# Side-chain edits in a minibinder against a Leptospira pyrophosphokinase

The target is 2-amino-4-hydroxy-6-hydroxymethyldihydropteridine pyrophosphokinase from Leptospira.

Target sequence: MKYSNIAFLSLGSNIGDRHHFMDQAIWEISTLPELQILKQSERLETAPLENTNQPYFLNQILKVMVSSAFTLPCLLDSLQGIEDKLGRKRRSWKGPREIDIDILTYEAVVMKTDFLHLPHHSLYSRPFIKQLLTDMGEIGVYALYTELNHEKHYSTV

Starting binder sequence: MKLTKKEKEQLQFKVGVQKLFERNKDKGPKEFEKIVIEHGISPKNAKKLVKLNYKIVKEGDSDDEYYKQLMKIMKDFTKEEKEIIMSI

In silico complex, binder last:
Amino acid sequence: MKYSNIAFLSLGSNIGDRHHFMDQAIWEISTLPELQILKQSERLETAPLENTNQPYFLNQILKVMVSSAFTLPCLLDSLQGIEDKLGRKRRSWKGPREIDIDILTYEAVVMKTDFLHLPHHSLYSRPFIKQLLTDMGEIGVYALYTELNHEKHYSTV
Amino acid sequence: MKLTKKEKEQLQFKVGVQKLFERNKDKGPKEFEKIVIEHGISPKNAKKLVKLNYKIVKEGDSDDEYYKQLMKIMKDFTKEEKEIIMSI
Repeated sequence: MKYSNIAFLSLGSNIGDRHHFMDQAIWEISTLPELQILKQSERLETAPLENTNQPYFLNQILKVMVSSAFTLPCLLDSLQGIEDKLGRKRRSWKGPREIDIDILTYEAVVMKTDFLHLPHHSLYSRPFIKQLLTDMGEIGVYALYTELNHEKHYSTV
Repeated sequence: MKLTKKEKEQLQFKVGVQKLFERNKDKGPKEFEKIVIEHGISPKNAKKLVKLNYKIVKEGDSDDEYYKQLMKIMKDFTKEEKEIIMSI
């Protein structure tokens, strides 16, 4: 039996019919044969942090199981493809977006590169992430990283 | 925003090594080395992963030093060995 990888995804939308874009993103994710959605949080509305003249964000977290044959770069490419398909144009720097899909965590992998940060910074900088993870019964993600760092000084697995 | 083929390989190699370390976090260096060799990695290259997993943690090296050492190790792996790691 091949092992599967657990990832948490953050979805956000703050322009147009936000529920529609959220529904479409979840549908697109559900059609990826290498992924299985295990849990969906409730949707939570938040105020924009950087450009306060934007509409409010609708936010949701998905817990997904990723096939062991589906690499992290492939996952990144697929999620970016869904964003591109559903978002026709970027309107301004840090402006409104039809859909954003971020990888919050991928197993206990720690990655600090120019193009990927795991765990995603929002795990610690955005209170709504902690709220949604708590509500879906997945707050234990935070404890895993703390214990791994304690065992491996700076490198968590 | 597209990753190059080289960047994708580096990312997946890093993922594979971290999975290997996490899955064996409760094992000592000798047992870990044996497991790496059982995956098909040469004894010489397995020792490099052991050094990364156990020595760098003990010496308190920064994340930047960890990733520099990991990329040096990747250069020493054969194509077949890289593919093994990337498929973990």

All structures and binding effects described here are predictions from a model, and none is an experimental measurement.

## 1. Q18M

In the starting binder, which serves as the parent sequence, Q18 on helix 1 rests against target V110 and hydrogen bonds to its backbone. With methionine here, the candidate is less likely to bind, by the model.

No reliable bound structure emerges. Methionine is similar in length but lacks the amide, so losing the hydrogen bond is a plausible cost. The edit is dropped.

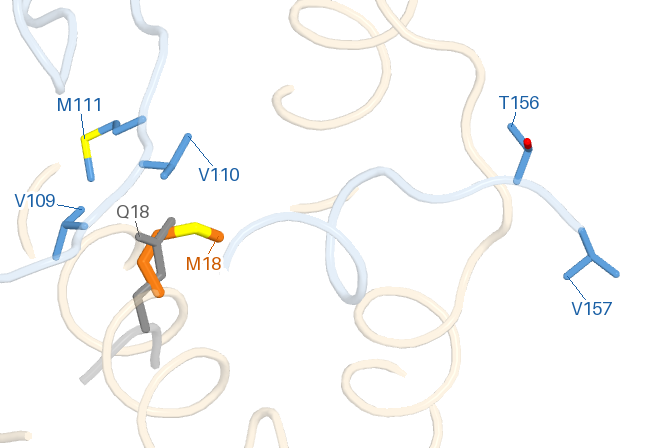
Q18M near target V109, V110 and M111, with the old side chain in gray, the new one in orange and target residues in blue. Here and below, any dashes link polar atoms that lie close in one sampled model; the description keeps to bonds found in a majority of the models.

## 2. V15Y+Q18N+Y67L

On helix 1, binder V15 touches target L72 and binder Q18 bonds to the backbone of target V110. Binder Y67, on helix 4, only grazes target V110, M111 and K112. The model rates this candidate far less likely to bind than the parent sequence.

The binder cannot be placed with confidence. Asparagine may be too short to reach the target backbone, but the loss cannot be assigned to any one edit. None is kept.

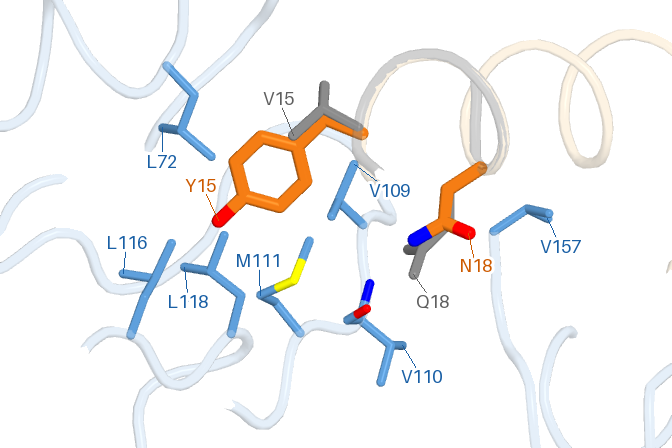
V15Y and Q18N laid onto the parent sequence's pose, near target L72, V109, V110 and M111.

## 3. L11I

Binder L11, on helix 1, sits in a hydrophobic patch formed by target L72, P73, M111, F115 and L116. Isoleucine makes the candidate more likely to bind, by the model.

Binder I11 touches only L72, P73 and M111 of that patch, while binder V15 gains contact with target V109. Isoleucine has the same volume but branches closer to the backbone, which may seat the helix more snugly. This candidate becomes the parent sequence.

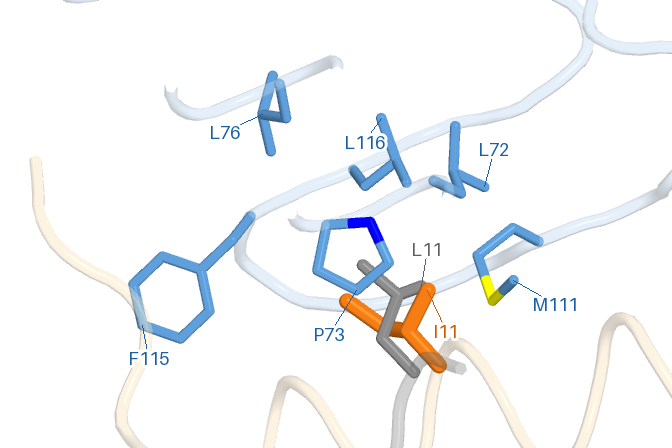
L11I among target L72, P73, M111, F115 and L116.

## 4. I11V+Q12L+D63L

Binder I11 lies against target L72, P73 and M111. Its neighbor Q12 touches target T71 and bonds to the backbone of target L72, and binder D63, on helix 4, forms a salt bridge with target K112. Together, the edits make binding less likely in the model.

The binder shifts. Its V11 adds target F115, its L12 meets target T71 and P73, and its L63 meets target V110, K112 and Y154. Binder Y67 gains target M111, while binder V15 loses target L72. The added nonpolar contacts may not compensate for the altered seating and lost polar bonds. The parent sequence stays.

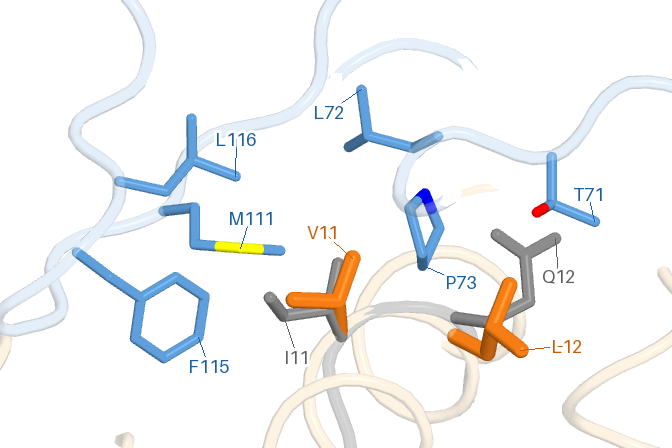
I11V and Q12L beside target T71, L72, P73, M111 and F115.

## 5. K14Q

Binder K14, on helix 1, leans on target M111. By the model, the glutamine candidate is about as likely to bind as the parent sequence.

Binder Q14 keeps that contact, though binder V15 loses target V109. Both lysine and glutamine have methylene groups that can lie against methionine, which may explain the tolerance. The edit is not adopted here.

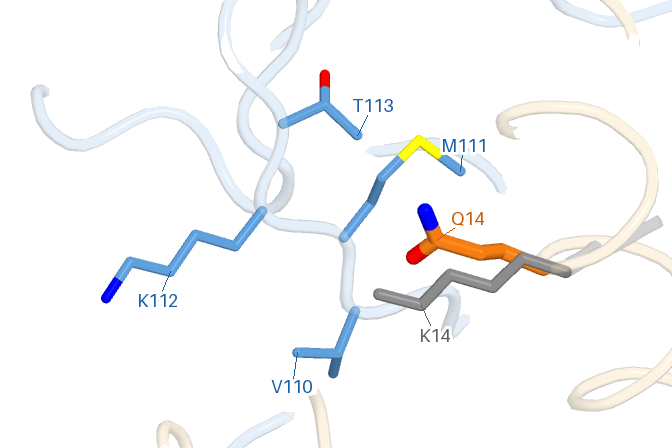
K14Q near target V110, M111, K112 and T113.

## 6. D63Q

This edit removes the charge from binder D63, the salt-bridge partner of target K112. The modelled likelihood of binding is essentially unchanged.

The binder repositions, and its Q63 only brushes target V110 and Y154. The salt bridge therefore seems dispensable, as is common for charge pairs that compete with water. The parent sequence keeps D63.

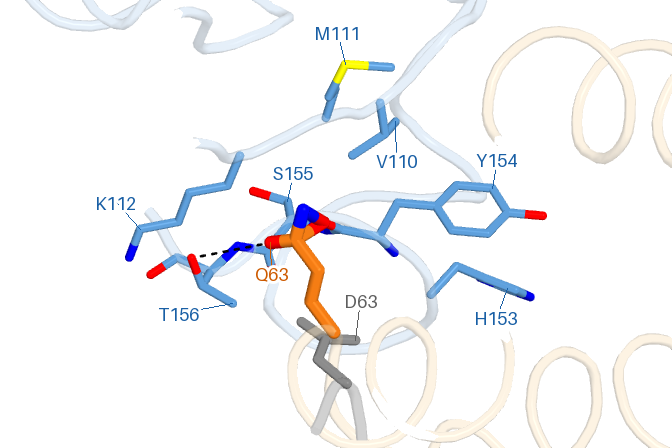
D63Q near target V110, K112, H153 and Y154.

## 7. I11Y

Tyrosine replaces binder I11, which nestles against target L72, P73 and M111. This candidate is far less likely to bind, by the model.

No dependable pose is found. The patch has accommodated aliphatic side chains, and a large, rigid ring with a polar hydroxyl probably fits it poorly. Binder I11 stays.

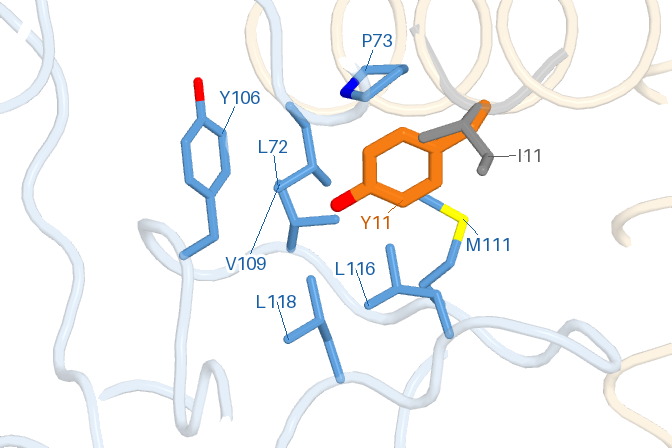
I11Y laid onto the parent sequence's pose, among target L72, P73, Y106, V109 and M111.

## 8. V57I

Binder V57, on helix 3, has no consistent contact with the target. With isoleucine, the model finds binding about as likely as before.

The pose moves, but binder I57 also finds no lasting partner, so its extra carbon presumably adds nothing to the interface. The edit is left out.

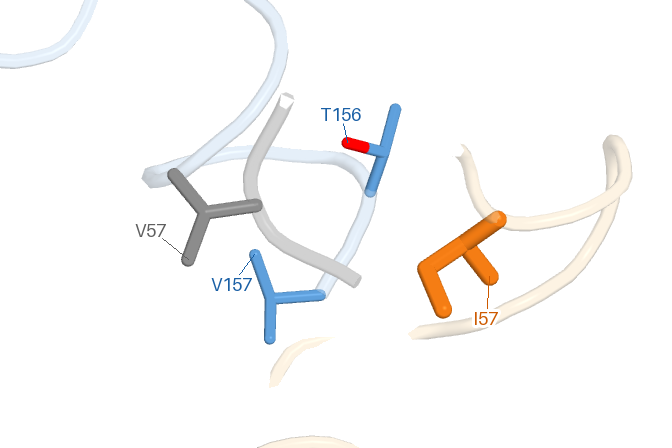
V57I near target T156 and V157, with the old binder laid onto the new pose.

## 9. E7Q

Binder E7, early in helix 1, lies against target F115. Exchanging its acid for an amide leaves the candidate about equally likely to bind, by the model.

Binder Q7 still touches that ring, which suggests that the contact does not need a charge. In a shifted pose, binder V57 gains target H153 and binder I11 loses target M111. The parent sequence is retained.

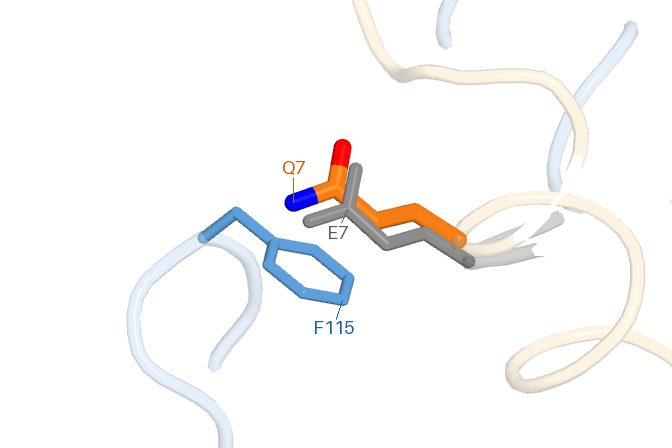
E7Q beside target F115.

## 10. M1Y

Binder M1, in the N-terminal loop, makes only glancing contact with target Q80. The model sees little difference in how likely the tyrosine candidate is to bind.

Although the pose changes, binder Y1 skims the same residue. A chain end may be too mobile to hold a ring against the surface. Binder M1 stays.

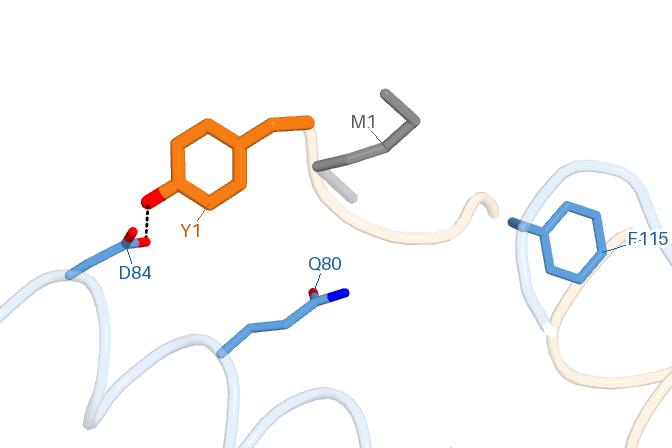
M1Y near target Q80, D84 and F115.

## 11. K14Q+F32Q+I56W

Binder K14 touches target M111, whereas binder F32 on helix 2 and I56 on helix 3 have no stable target contacts. The combination is more likely to bind, by the model.

Binder Q14 keeps target M111 and now hydrogen bonds to the backbone of target V110. Binder W56 reaches target V110 and H150, while binder Q32 stays off the interface. The salt bridge from binder D63 to target K112 is lost.

The large indole plausibly spans a gap that isoleucine cannot. K14Q alone is neutral, so the gain seems to need at least one of the other edits, but neither is isolated. All three enter the parent sequence.

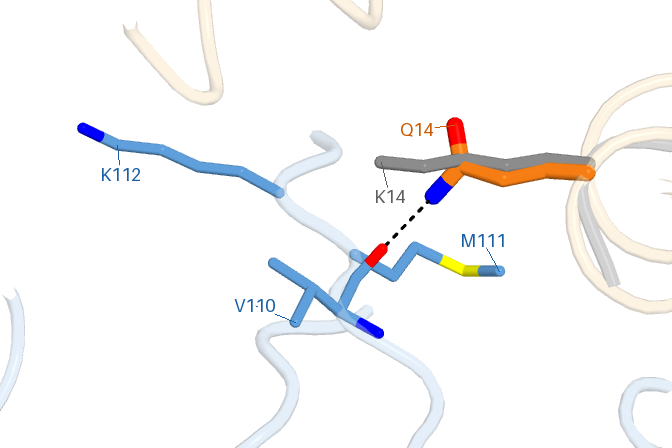
K14Q beside target V110, M111 and K112.

## 12. Q18F+W56S+D63Q

Binder Q18 now touches target V109 and V110 and bonds to the latter's backbone. Binder W56 covers target V110 and H150, and binder D63 touches and hydrogen bonds to target H153. With all three replaced, the model judges binding less likely.

In a shifted pose, binder F18 lies across target A108, V109, V110 and L148, binder S56 has no steady partner, and binder Q63 meets target V110 and K112. Binder L3 gains target L76, while binder V15 loses target V109. Giving up the hydrogen bonds and the indole together may outweigh the new packing. These edits are dropped.

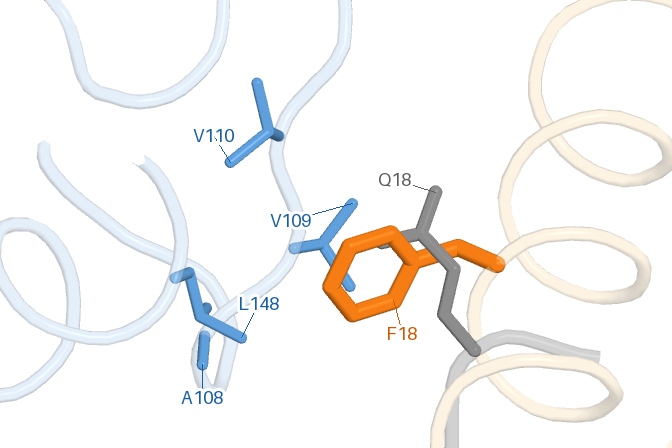
Q18F against target A108, V109, V110 and L148.

## 13. Q18W+V57I+G60D

Binder Q18 holds target V109 and V110, and binder V57 grazes target L148 and N149. Binder G60, in a loop, hydrogen bonds through its backbone to target K152. By the model, this candidate is less likely to bind than the parent sequence.

Binder W18 touches target E107, A108 and V109 and bonds to the backbone of A108. Binder D60 forms a salt bridge with target K152, and binder L3 gains target P73, L76 and D77. However, binder Q12 and K19 lose their hydrogen bonds to target L72 and N5, respectively, and binder V15 loses target V109. The bulky indole may displace helix 1, though its effect is not separated from the others. The parent sequence stands.

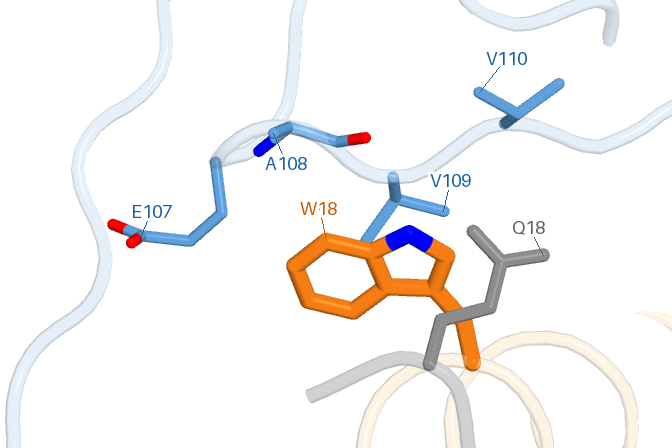
Q18W near target E107, A108, V109 and V110.

## 14. V15Y+Q18F+W56V

Binder V15 touches target L72 and V109, binder Q18 engages target V109 and V110, and binder W56 covers target V110 and H150. The candidate comes out about as likely to bind as the parent sequence, by the model.

The binder settles differently, with its Y15 on target Y106 and V109, its F18 on target A108 and V109, and its V56 without steady contact. Binder L3 and I11 gain target L76 and L116, respectively, and binder Q14 bonds to the backbone of target K112. Binder Q12 loses target T71 and L72, and binder K19 loses target N5.

The new contacts appear to offset the losses. Tyrosine at binder position 15, also present in candidate 2, is thus tolerable in some settings, as is losing Q18. No edit is carried forward.

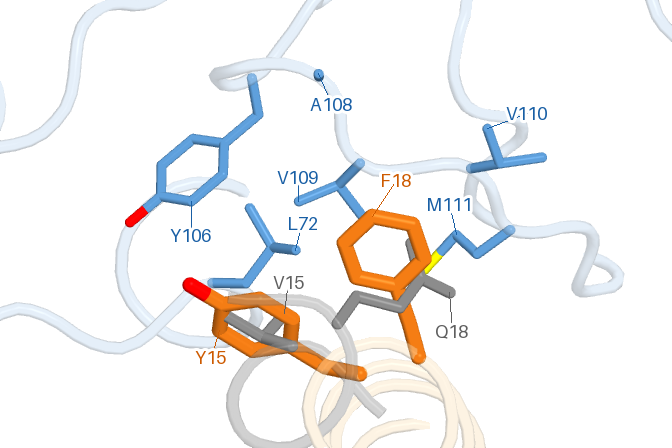
Q18F and V15Y near target L72, Y106, A108, V109 and V110.

## 15. Y67Q

In the parent sequence, binder Y67 on helix 4 rests against target T113. With glutamine, the candidate is far more likely to bind, by the model.

Binder Q67 hydrogen bonds to the backbone of target K112, and binder M1 gains contact with target F115. The target strand probably offers an exposed backbone group that a flexible amide can satisfy more easily than a bulky ring can. This single edit accounts for the gain and joins the parent sequence.

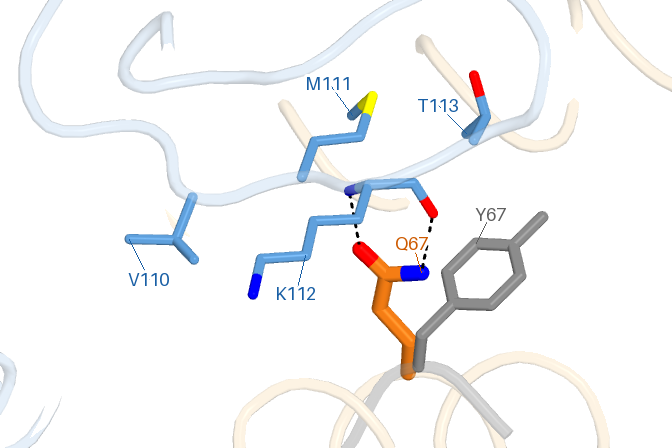
Y67Q beside target V110, M111, K112 and T113.

## 16. Q12R

Binder Q12 touches target T71 and P73 and bonds to the backbone of target L72. Arginine leaves the predicted likelihood of binding about level.

Binder R12 keeps both packing contacts without the hydrogen bond. Its long aliphatic stem may supply most of what this position needs. The parent sequence keeps Q12.

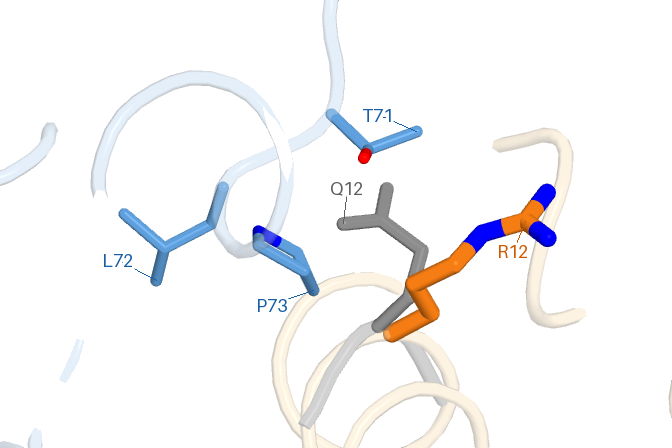
Q12R beside target T71, L72 and P73.

## 17. K2E

This edit reverses the charge of binder K2, a loop residue with no lasting target contact. By the model, binding is about as likely either way.

Binder E2 just skims target F115. Binder V57 gains target L148, while binder E7 loses target F115 and binder W56 loses target H150. Neither charge finds a steady partner, which probably explains the indifference. The edit is not kept.

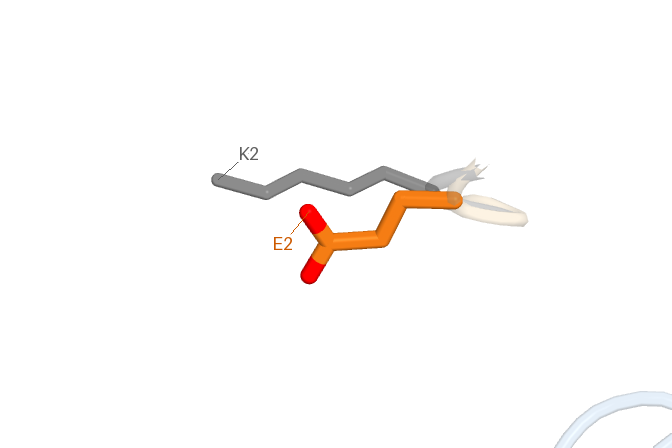
K2E, with no target residue close enough to be drawn.

## The resulting design and what the target favors

The best design overall is candidate 15, which carries L11I+K14Q+F32Q+I56W+Y67Q. By the model, it is far more likely to bind than the starting binder, and its interface is predicted with confidence.

Final binder sequence: MKLTKKEKEQIQFQVGVQKLFERNKDKGPKEQEKIVIEHGISPKNAKKLVKLNYKWVKEGDSDDEYQKQLMKIMKDFTKEEKEIIMSI

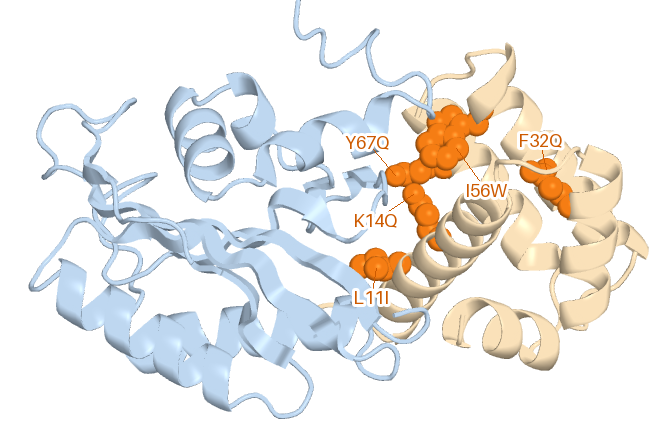
The final complex, with the target in pale blue, the binder in pale orange and side chains that differ from the start as orange spheres.

The predictions favor a compact aliphatic anchor on helix 1. Binder position 11 does best with isoleucine against target L72, P73 and M111, with binder V15 alongside on target L72 and V109. Tryptophan at binder position 56 extends the packing to target V110 and H150, although its benefit is never isolated.

They also favor amides that reach the backbone of target V110 to K112. Binder Q14 and Q18 bond to target V110, and binder Q67 to target K112. Single edits support glutamine at positions 18 and 67, whereas Q14 is neutral alone.

Around this core, binder K8 pairs with target D77, binder K19 with target N5 and binder K25 with target E147, all untested by edits. Binder positions 1, 2, 7, 12, 57 and 63 each tolerate the single edit tried, without gain.

The predictions argue against tyrosine at binder position 11, against keeping it at 67, and against replacing Q18 without compensating contacts. They favor well-fitted aliphatic side chains on the hydrophobic patch and glutamines along the neighboring target backbone.